# An antibody Fv against a Bradyrhizobium DUF6894 protein

A tyrosine on a strand, flanked by acidic loops, marks this site on the target, a DUF6894 domain-containing protein from Bradyrhizobium. Every structure and binding effect described here is computed, not measured.

Target sequence: MVRYFFDIRDDTGLYADEEGLEFQTQREAEIEATQTLSGLARDLAAHEDRTDVAIEVRTDAGRVFQAALIFEPPTTKE

Starting Fv: VH: QVQLVQSGAEVKKPGASVKVSCKASGYTFTSSDLHWVRQAPGQGLEWMGRIDPSNGDTKYAPRLQDRVTMTRDTSTSTVYMELSSLRSEDTAVYYCARLSGPVLPSSTPMDYWGQGTTVTVSS VL: DVVMTQSPLSLPVTLGQPASISCKSSQSFDRSYRLSAFNWFQQRPGQSPRRLIYKGSTRDSGVPDRFSGSGSGTDFTLKISRVEAEDVGVYYCMQQLKAPLTFGQGTRLEIK

Folding the sequences together gives this model.
């Protein structure tokens, strides 16, 4: 079992997860991050605000991975 | 225990600069932004900005962005706020804070504030 | 900038009586992610601010039951059901929807 911390980054800053969750594998933590991000995305979509949000996942040994919702308009030149 | 311990009181003349420190302990220093908030005597709270201690990225309040600089030293788990070109209206108590932001619904996040640093700007 | 407007700014209250503080925002909060960006703070004389309520209505750890938060959208209320002497101080609402983070003007609660 490894404890994973799910920090949230948005426009106003990076906010630490103090509790964390224990999983046997990193794949389980990836699923948790994806599910959490899906919930945040649903809330953001309801208000037409374009806000990037990321879940930065770490253990006591350091950063492991991140999952992010990015609103990036297409780069279009005439 | 999470603690934010700030440097001591400062007295400055107009036109000088002040640099206030905030030493963090009890948590992973690079996992959360630190914010600076000031309060003039008898006045409300004003957000000054925040710093990401992992990479030094900052965001400042537009009213102050020309005069404020925030830095960090990861080896000492310390952030610094420097305010230049001081004026009498910069007399205030300056707080560093680790604010809890948007979190998972099941979390019980905590915020933490430094003890405050009084900066007095007088001729 | 998101504007947070408190009323009243001065609130003299008799011990044991209820108190109510209003905060209106120039932008809407909801019950999910955006609501988590709405907070109430207390600052006792000579002390650093302390969070009382987050997510609009959730009491922080160690906050007495007599404090409650309510509201949605742009209108929020902090209530103290029975004011005690230790409740003297200034109360602020704050938003974390968008930088710059902004506070209400503060409501100074005093005992008559």
């Amino acid at each position: 079992m490894v404890r994973y911390f799910f920090d949230i980054r948005d426009d106003t800053g990076l906010y630490a997860d103090e509790e964390g969750l224990e999983f046997q594998t990193q794949r389980e933590a990836e699923i948790e991050a994806t599910q959490t991000l899906s919930g945040l995305a649903r809330d953001l979509a309801a208000h037409e605000d374009r806000t990037d949000v990321a879940i930065e996942v770490r253990t006591d040994a350091g950063r492991v991975f991140q999952a992010a919702l990015i609103f990036e308009p297409p780069t279009t030149k005439e | 225990q999470v603690q934010l311990v700030q440097s001591g009181a400062e007295v400055k003349k107009p036109g000088a600069s002040v640099k206030v420190s905030c030493k963090a302990s009890g948590y992973t220093f690079t996992s959360s932004d630190l914010h600076w908030v000031r309060q003039a005597p008898g006045q409300g709270l004003e957000w000054m900005g925040r710093i990401d201690p992992s990479n030094g990225d900052t965001k400042y309040a537009p009213r102050l962005q020309d005069r404020v600089t925030m830095t960090r030293d990861t080896s000492t788990s310390t952030v610094y706020m420097e305010l230049s070109s001081l004026r009498s209206e910069d007399t205030a108590v300056y707080y560093c804070a680790r604010l809890s932001g948007p979190v998972l619904p099941s979390s019980t996040p905590m915020d933490y504030w430094g003890q405050g640093t009084t900066v007095t700007v007088s001729s | 900038d998101v504007v947070m407007t408190q009323s009243p700014l001065s609130l003299p209250v008799t011990l044991g009586q209820p108190a109510s503080i209003s905060c209106k925002s120039s932008q809407s909060f909801d019950r999910s992610y955006r609501l988590s960006a709405f907070n109430w703070f207390q600052q006792r004389p000579g002390q650093s601010p302390r969070r009382l309520i987050y997510k609009g209505s959730t009491r922080d750890s160690g906050v007495p039951d007599r404090f409650s938060g309510s509201g949605s959208g742009t209108d929020f209320t902090l209530k103290i059901s029975r004011v005690e002497a230790e409740d003297v101080g200034v109360y602020y609402c704050m938003q974390q929807l968008k930088a710059p983070l902004t506070f209400g003007q503060g409501t100074r609660l005093e005992i008559k």

Numbering runs sequentially along each chain, without an antibody scheme. Binder residues are marked heavy or light, and all others belong to the target. Each variant is compared with its parent, the best design so far.

## The first loops of each chain

Problem: Is heavy S31V harmful or helpful?

Solution: Helpful, by prediction. In CDR-H1, heavy Ser31 rests against Arg58. Valine keeps that contact and also reaches Ala16, so its branched, nonpolar side chain may fill this patch better, although heavy Leu104 leaves Thr36. This variant becomes the parent.

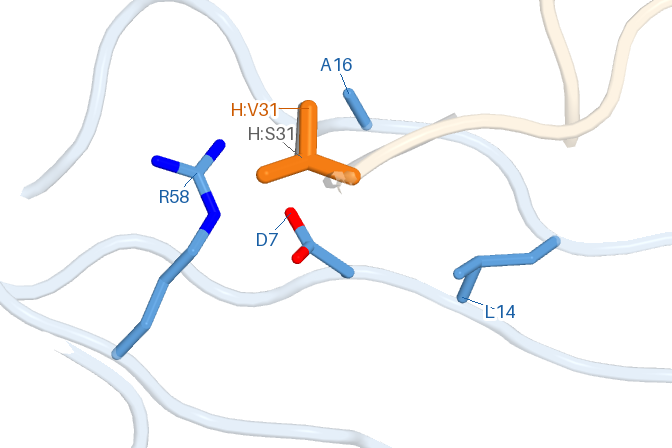
Heavy S31V, with the old side chain gray, the new one orange, and target Asp7, Leu14, Ala16 and Arg58 blue. These views use one predicted model apiece and draw its polar contacts as dashes; the text follows the consensus of the predictions, so the two can differ.

Problem: Does the light R34L variant show enhanced affinity over the parent?

Solution: No, predicted affinity is comparable. In CDR-L1, leucine keeps the arginine's contact with His47 but gives up its salt bridge to Asp49, which suggests that the bridge is dispensable. The parent stays.

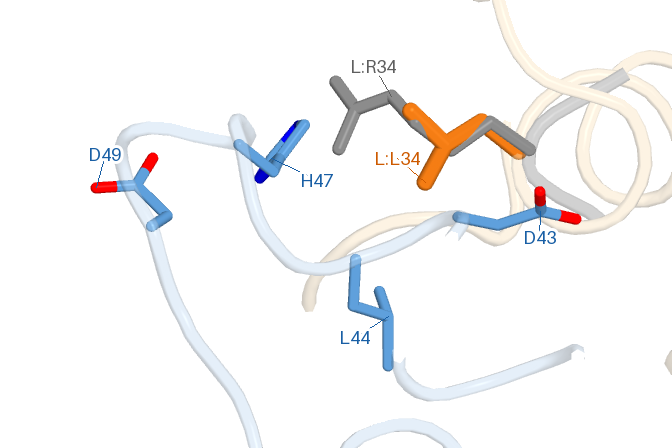
Light R34L with target Asp43, Leu44, His47 and Asp49.

## The Asp11 loop

Problem: Is the effect of light A99D on affinity positive, negative, or null?

Solution: Strongly negative, as modelled. The backbone of light Ala99, in CDR-L3, hydrogen-bonds to Asp11. The variant cannot be placed reliably, so repulsion between neighboring carboxylates is only an inference. It is dropped.

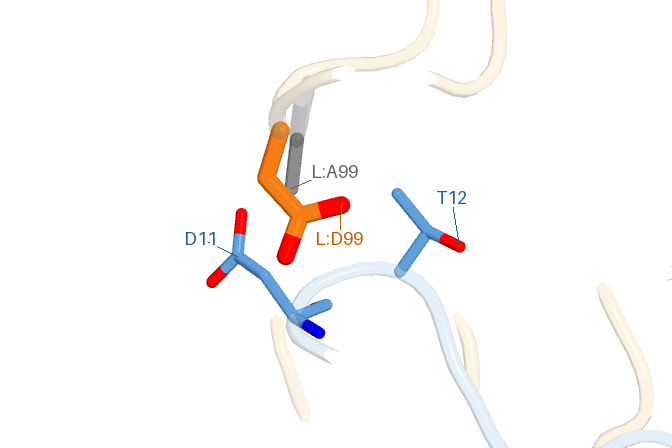
Light A99D laid onto the parent's pose, with target Asp11 and Thr12.

Problem: Is heavy K59E worth making?

Solution: Probably not; binding is predicted to fall sharply. Heavy Lys59, in CDR-H2, forms a salt bridge with Asp11, and glutamate would put a like charge there. No trustworthy pose emerges to confirm this, and lysine stays.

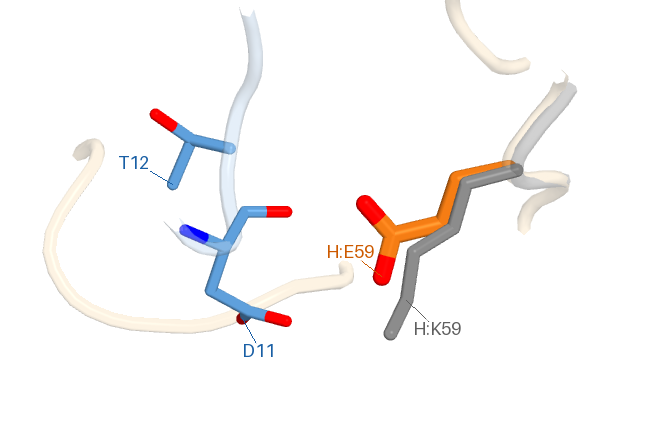
Heavy K59E laid onto the parent's pose, with target Asp11 and Thr12.

## Around the Leu14 and Tyr15 strand

Problem: Is heavy P102L/S107R with light A99S harmful or helpful?

Solution: Harmful, the prediction says. In CDR-H3, heavy Leu102 meets Ile8 and Tyr15 as proline does. Heavy Arg107 trades serine's Glu19 contact for a salt bridge to Asp17, a hydrogen bond to the Gly20 backbone and contact with Leu21. However, the pose shifts, heavy Ser106 loses Gly20 and Leu21, and light Ser99 lacks alanine's bond to Asp11. No single substitution can be blamed, and none is kept.

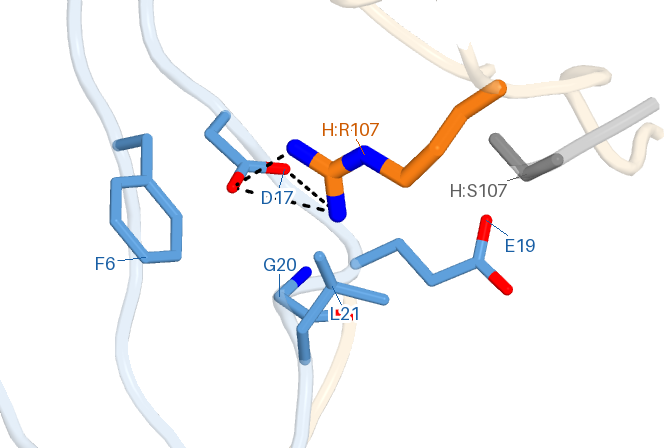
Heavy S107R, the parent laid onto the new pose, with target Phe6, Asp17, Glu19, Gly20 and Leu21.

Problem: Does heavy D33N enhance affinity over the parent?

Solution: No, computed affinity is diminished. Asparagine preserves the aspartate's contact with Gly13 and its hydrogen bonds to the Leu14 backbone. Neighboring heavy Ser32 loses its own bond to Leu14, which may contribute, but the substituted residue's contacts offer no explanation. Aspartate stays.

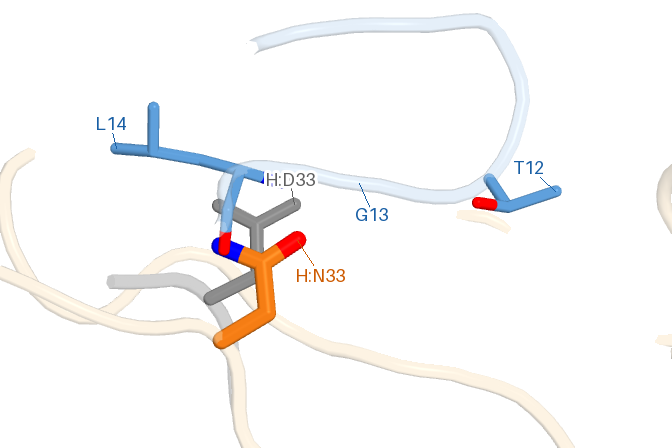
Heavy D33N with target Thr12, Gly13 and Leu14.

Problem: Is the effect of heavy T30M positive, negative, or null?

Solution: Negative for predicted affinity. Heavy Thr30 only grazes Leu14, and methionine finds no lasting partner. The cost may be indirect, since heavy Ser106 loses Gly20 and Leu21, and light Asp30 loses its bond to His47. The parent stands.

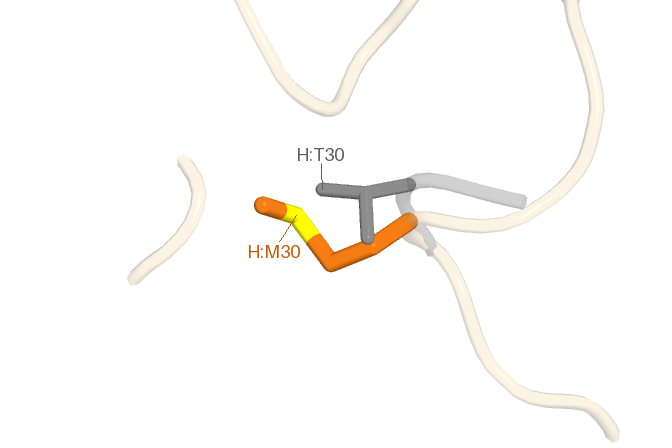
Heavy T30M, with no target residue close enough to draw.

Problem: Is heavy G101R/P109A with light S32E worth making?

Solution: Probably, yes. A large gain in binding is predicted. Where glycine merely brushes Tyr15, heavy Arg101 lies against it and forms a salt bridge with Asp10. Heavy Ala109 touches Glu18, which proline does not, and the heavy Met110 backbone bonds to that residue too. Light Glu32 turns a glancing contact with Asp43 into a backbone hydrogen bond. A long, positive side chain plausibly suits an aromatic ring beside an acid, but the credit belongs to the whole set, which is carried forward.

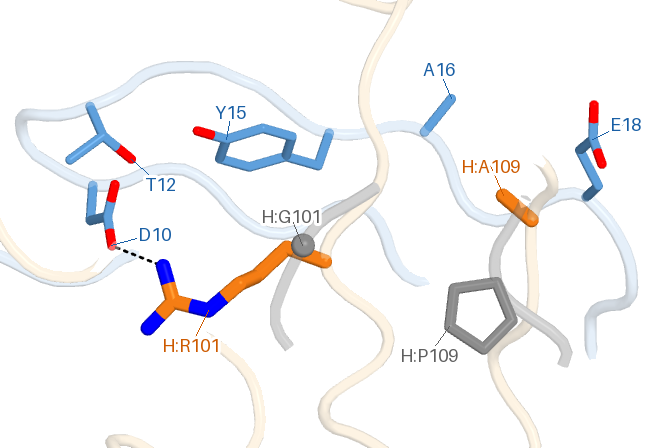
Heavy G101R/P109A with target Asp10, Thr12, Tyr15, Ala16 and Glu18.

Problem: Is heavy L99R/R101Y/A109R harmful or helpful?

Solution: Very harmful, by prediction. Heavy Arg99 and heavy Tyr101 still meet Tyr15, but the Asp10 salt bridge disappears. Heavy Arg109 engages Ala16 and Asp17 in place of Glu18, which heavy Met110 and heavy Tyr112 also release. Losing hold of Asp10, Glu18 or both could explain the fall. The parent stays.

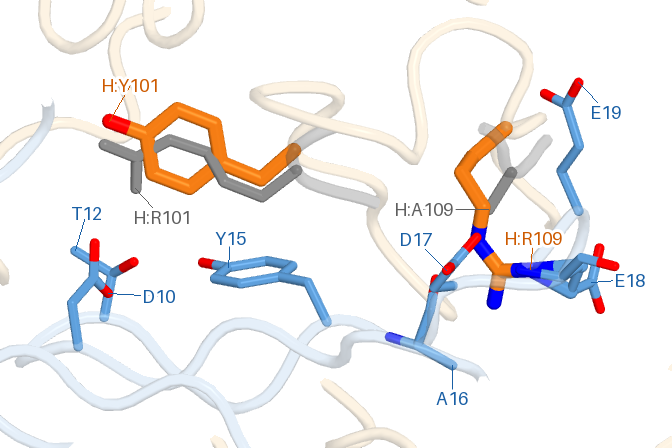
Heavy R101Y/A109R with target Asp10, Tyr15, Ala16, Asp17 and Glu18.

## The target's loops, strands and helix

Problem: Does light A99S alone enhance affinity over the parent?

Solution: No, modelled affinity is comparable. In this parent, alanine only skims Asp11 and Thr12, whereas serine hydrogen-bonds to Asp11 through both backbone and side chain. Those bonds may merely replace bonds to water. Alanine stays.

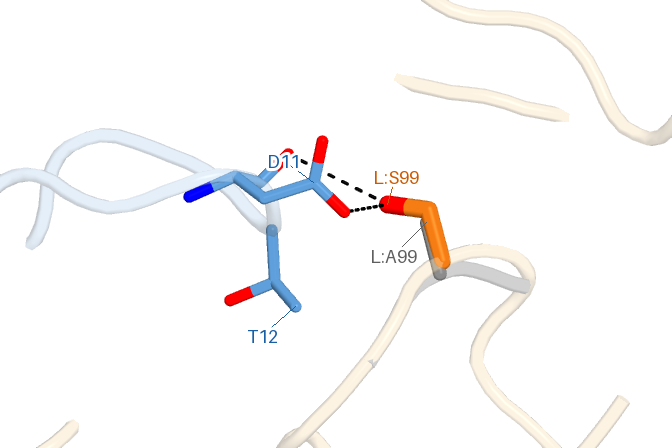
Light A99S with target Asp11 and Thr12.

Problem: Is the effect of heavy V31L/S32N/D33A positive, negative, or null?

Solution: Negative, as computed. Heavy Leu31 keeps Arg58 but loses Ala16, and heavy Asn32 bonds to the backbone of Ala16 instead of Leu14. Heavy Ala33 retains backbone pairing with Leu14 but cannot supply a side-chain bond. Together they seem to loosen the hold on this strand, and none is kept.

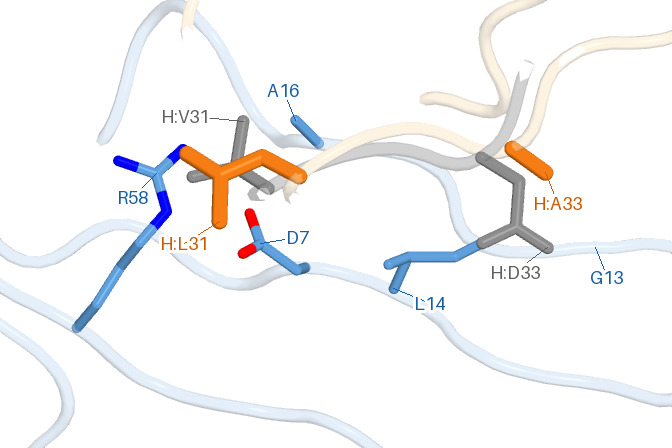
Heavy V31L/D33A with target Asp7, Gly13, Leu14, Ala16 and Arg58.

Problem: Is light R34Y worth making?

Solution: Probably, yes; a gain in binding is predicted. Tyrosine keeps the His47 contact, replaces the Asp49 salt bridge with a hydrogen bond, and also lies against Asp43 and Leu44. Since leucine makes no evident difference in an earlier parent, the benefit likely comes from the broad ring and its hydroxyl rather than from removing the charge. This variant becomes the parent.

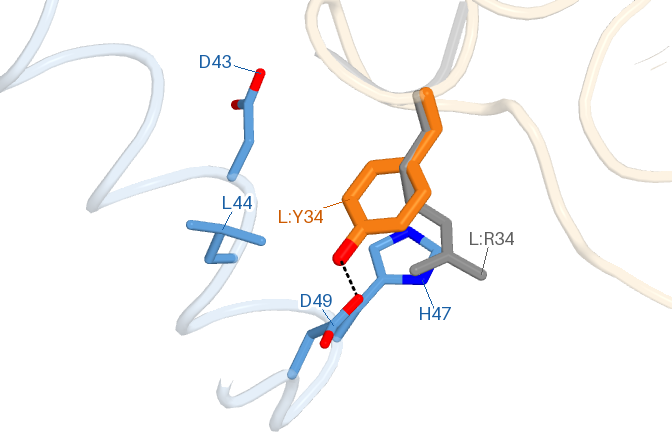
Light R34Y with target Asp43, Leu44, His47 and Asp49.

Problem: Is heavy R50E/L99Y with light Y33Q harmful or helpful?

Solution: Severely harmful, the prediction says. In the parent, heavy Arg50 bonds to the backbones of Asp11 and Thr12, and heavy Leu99 touches Tyr15. Light Tyr33 nestles among Ile8, Leu40, Asp43 and Leu44 while bonding to Asp10. An acid near Asp11, crowding at Tyr15 or the missing ring could each hurt, but the variant has no dependable pose to inspect. It is dropped.

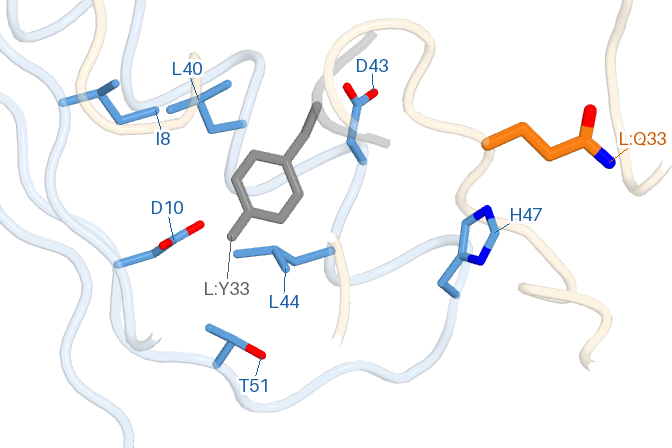
Light Y33Q laid onto the parent's pose, with target Ile8, Asp10, Leu40, Asp43 and Leu44.

Problem: Does the light R31P variant show enhanced affinity?

Solution: No, predicted affinity is diminished. Proline touches Asp43 and Ala46 on the helix just as arginine does, so these contacts do not explain the result. Its rigid backbone may reshape CDR-L1, where light Asp30 loses its bond to His47 and light Ser28 gains one. Arginine stays.

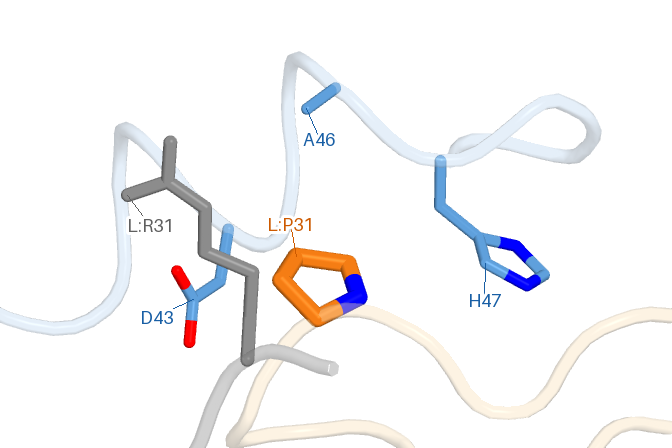
Light R31P with target Asp43, Ala46 and His47.

Problem: Is the effect of heavy S32M/D52I with light E32D positive, negative, or null?

Solution: Strongly negative for modelled affinity. Heavy Met32 exchanges serine's bond to Leu14 for contact with Ala16, and heavy Asp33 loses its backbone pairing. Heavy Ile52 touches Arg9 without aspartate's salt bridge, while heavy Arg50 now lies close to that like charge. Light Asp32 keeps the backbone bond to Asp43. The heavy substitutions look the likelier cause, though none is isolated. The parent stands.

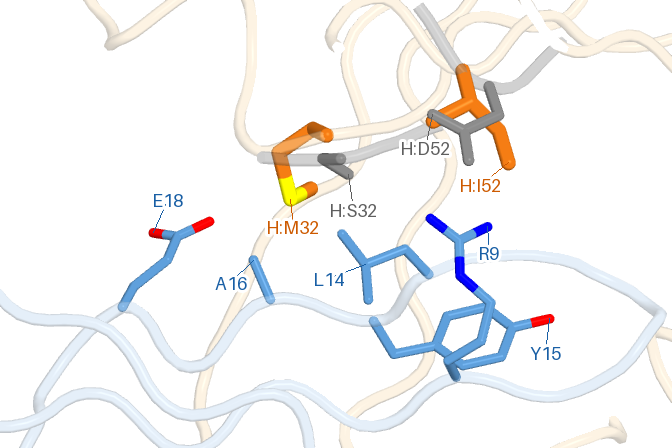
Heavy S32M/D52I with target Arg9, Leu14, Tyr15, Ala16 and Glu18.

Problem: Is light D30E worth making?

Solution: Probably not; binding is expected to fall. Light Asp30 hydrogen-bonds to His47, whereas glutamate makes no stable contact, and light Tyr34 lets go of Asp49. With charge unchanged, the extra length is the likely trouble. Aspartate stays.

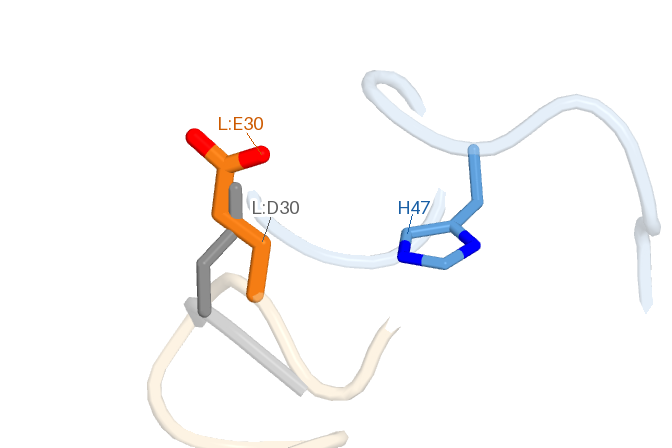
Light D30E with target His47.

## The whole interface

The best design carries heavy S31V/G101R/P109A and light S32E/R34Y, and is predicted to bind far better than the start.

Final Fv: VH: QVQLVQSGAEVKKPGASVKVSCKASGYTFTVSDLHWVRQAPGQGLEWMGRIDPSNGDTKYAPRLQDRVTMTRDTSTSTVYMELSSLRSEDTAVYYCARLSRPVLPSSTAMDYWGQGTTVTVSS VL: DVVMTQSPLSLPVTLGQPASISCKSSQSFDREYYLSAFNWFQQRPGQSPRRLIYKGSTRDSGVPDRFSGSGSGTDFTLKISRVEAEDVGVYYCMQQLKAPLTFGQGTRLEIK

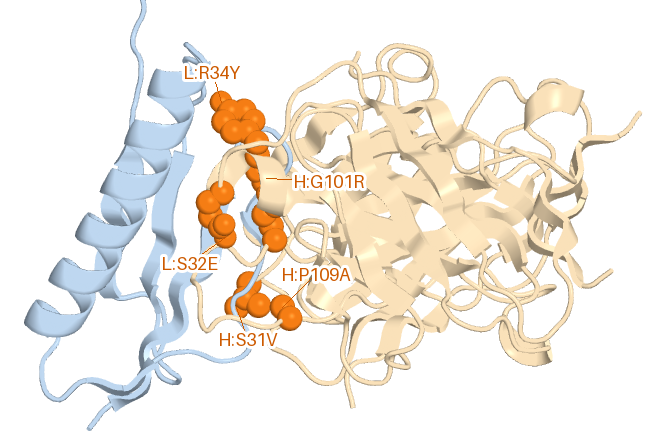
The final complex, target pale blue and binder pale orange, with side chains that differ from the start as orange spheres.

Along the target's strands, the predictions favor valine at heavy 31, with heavy Ser32 and heavy Asp33 bonding to the Leu14 backbone and heavy Asp52 pairing with Arg9. They favor, as a set, heavy Arg101 across Tyr15 and Asp10, a small heavy Ala109 beside Glu18, and light Glu32 at Asp43. Against the helix, they favor tyrosines at light 33 and 34 and a short acid at light 30.

They disfavor acids facing Asp11, proline at light 31, methionine at heavy 30, and combinations that give up the bonds to Leu14, Asp10 or Glu18. Extra hydrogen bonds alone do not guarantee a predicted gain.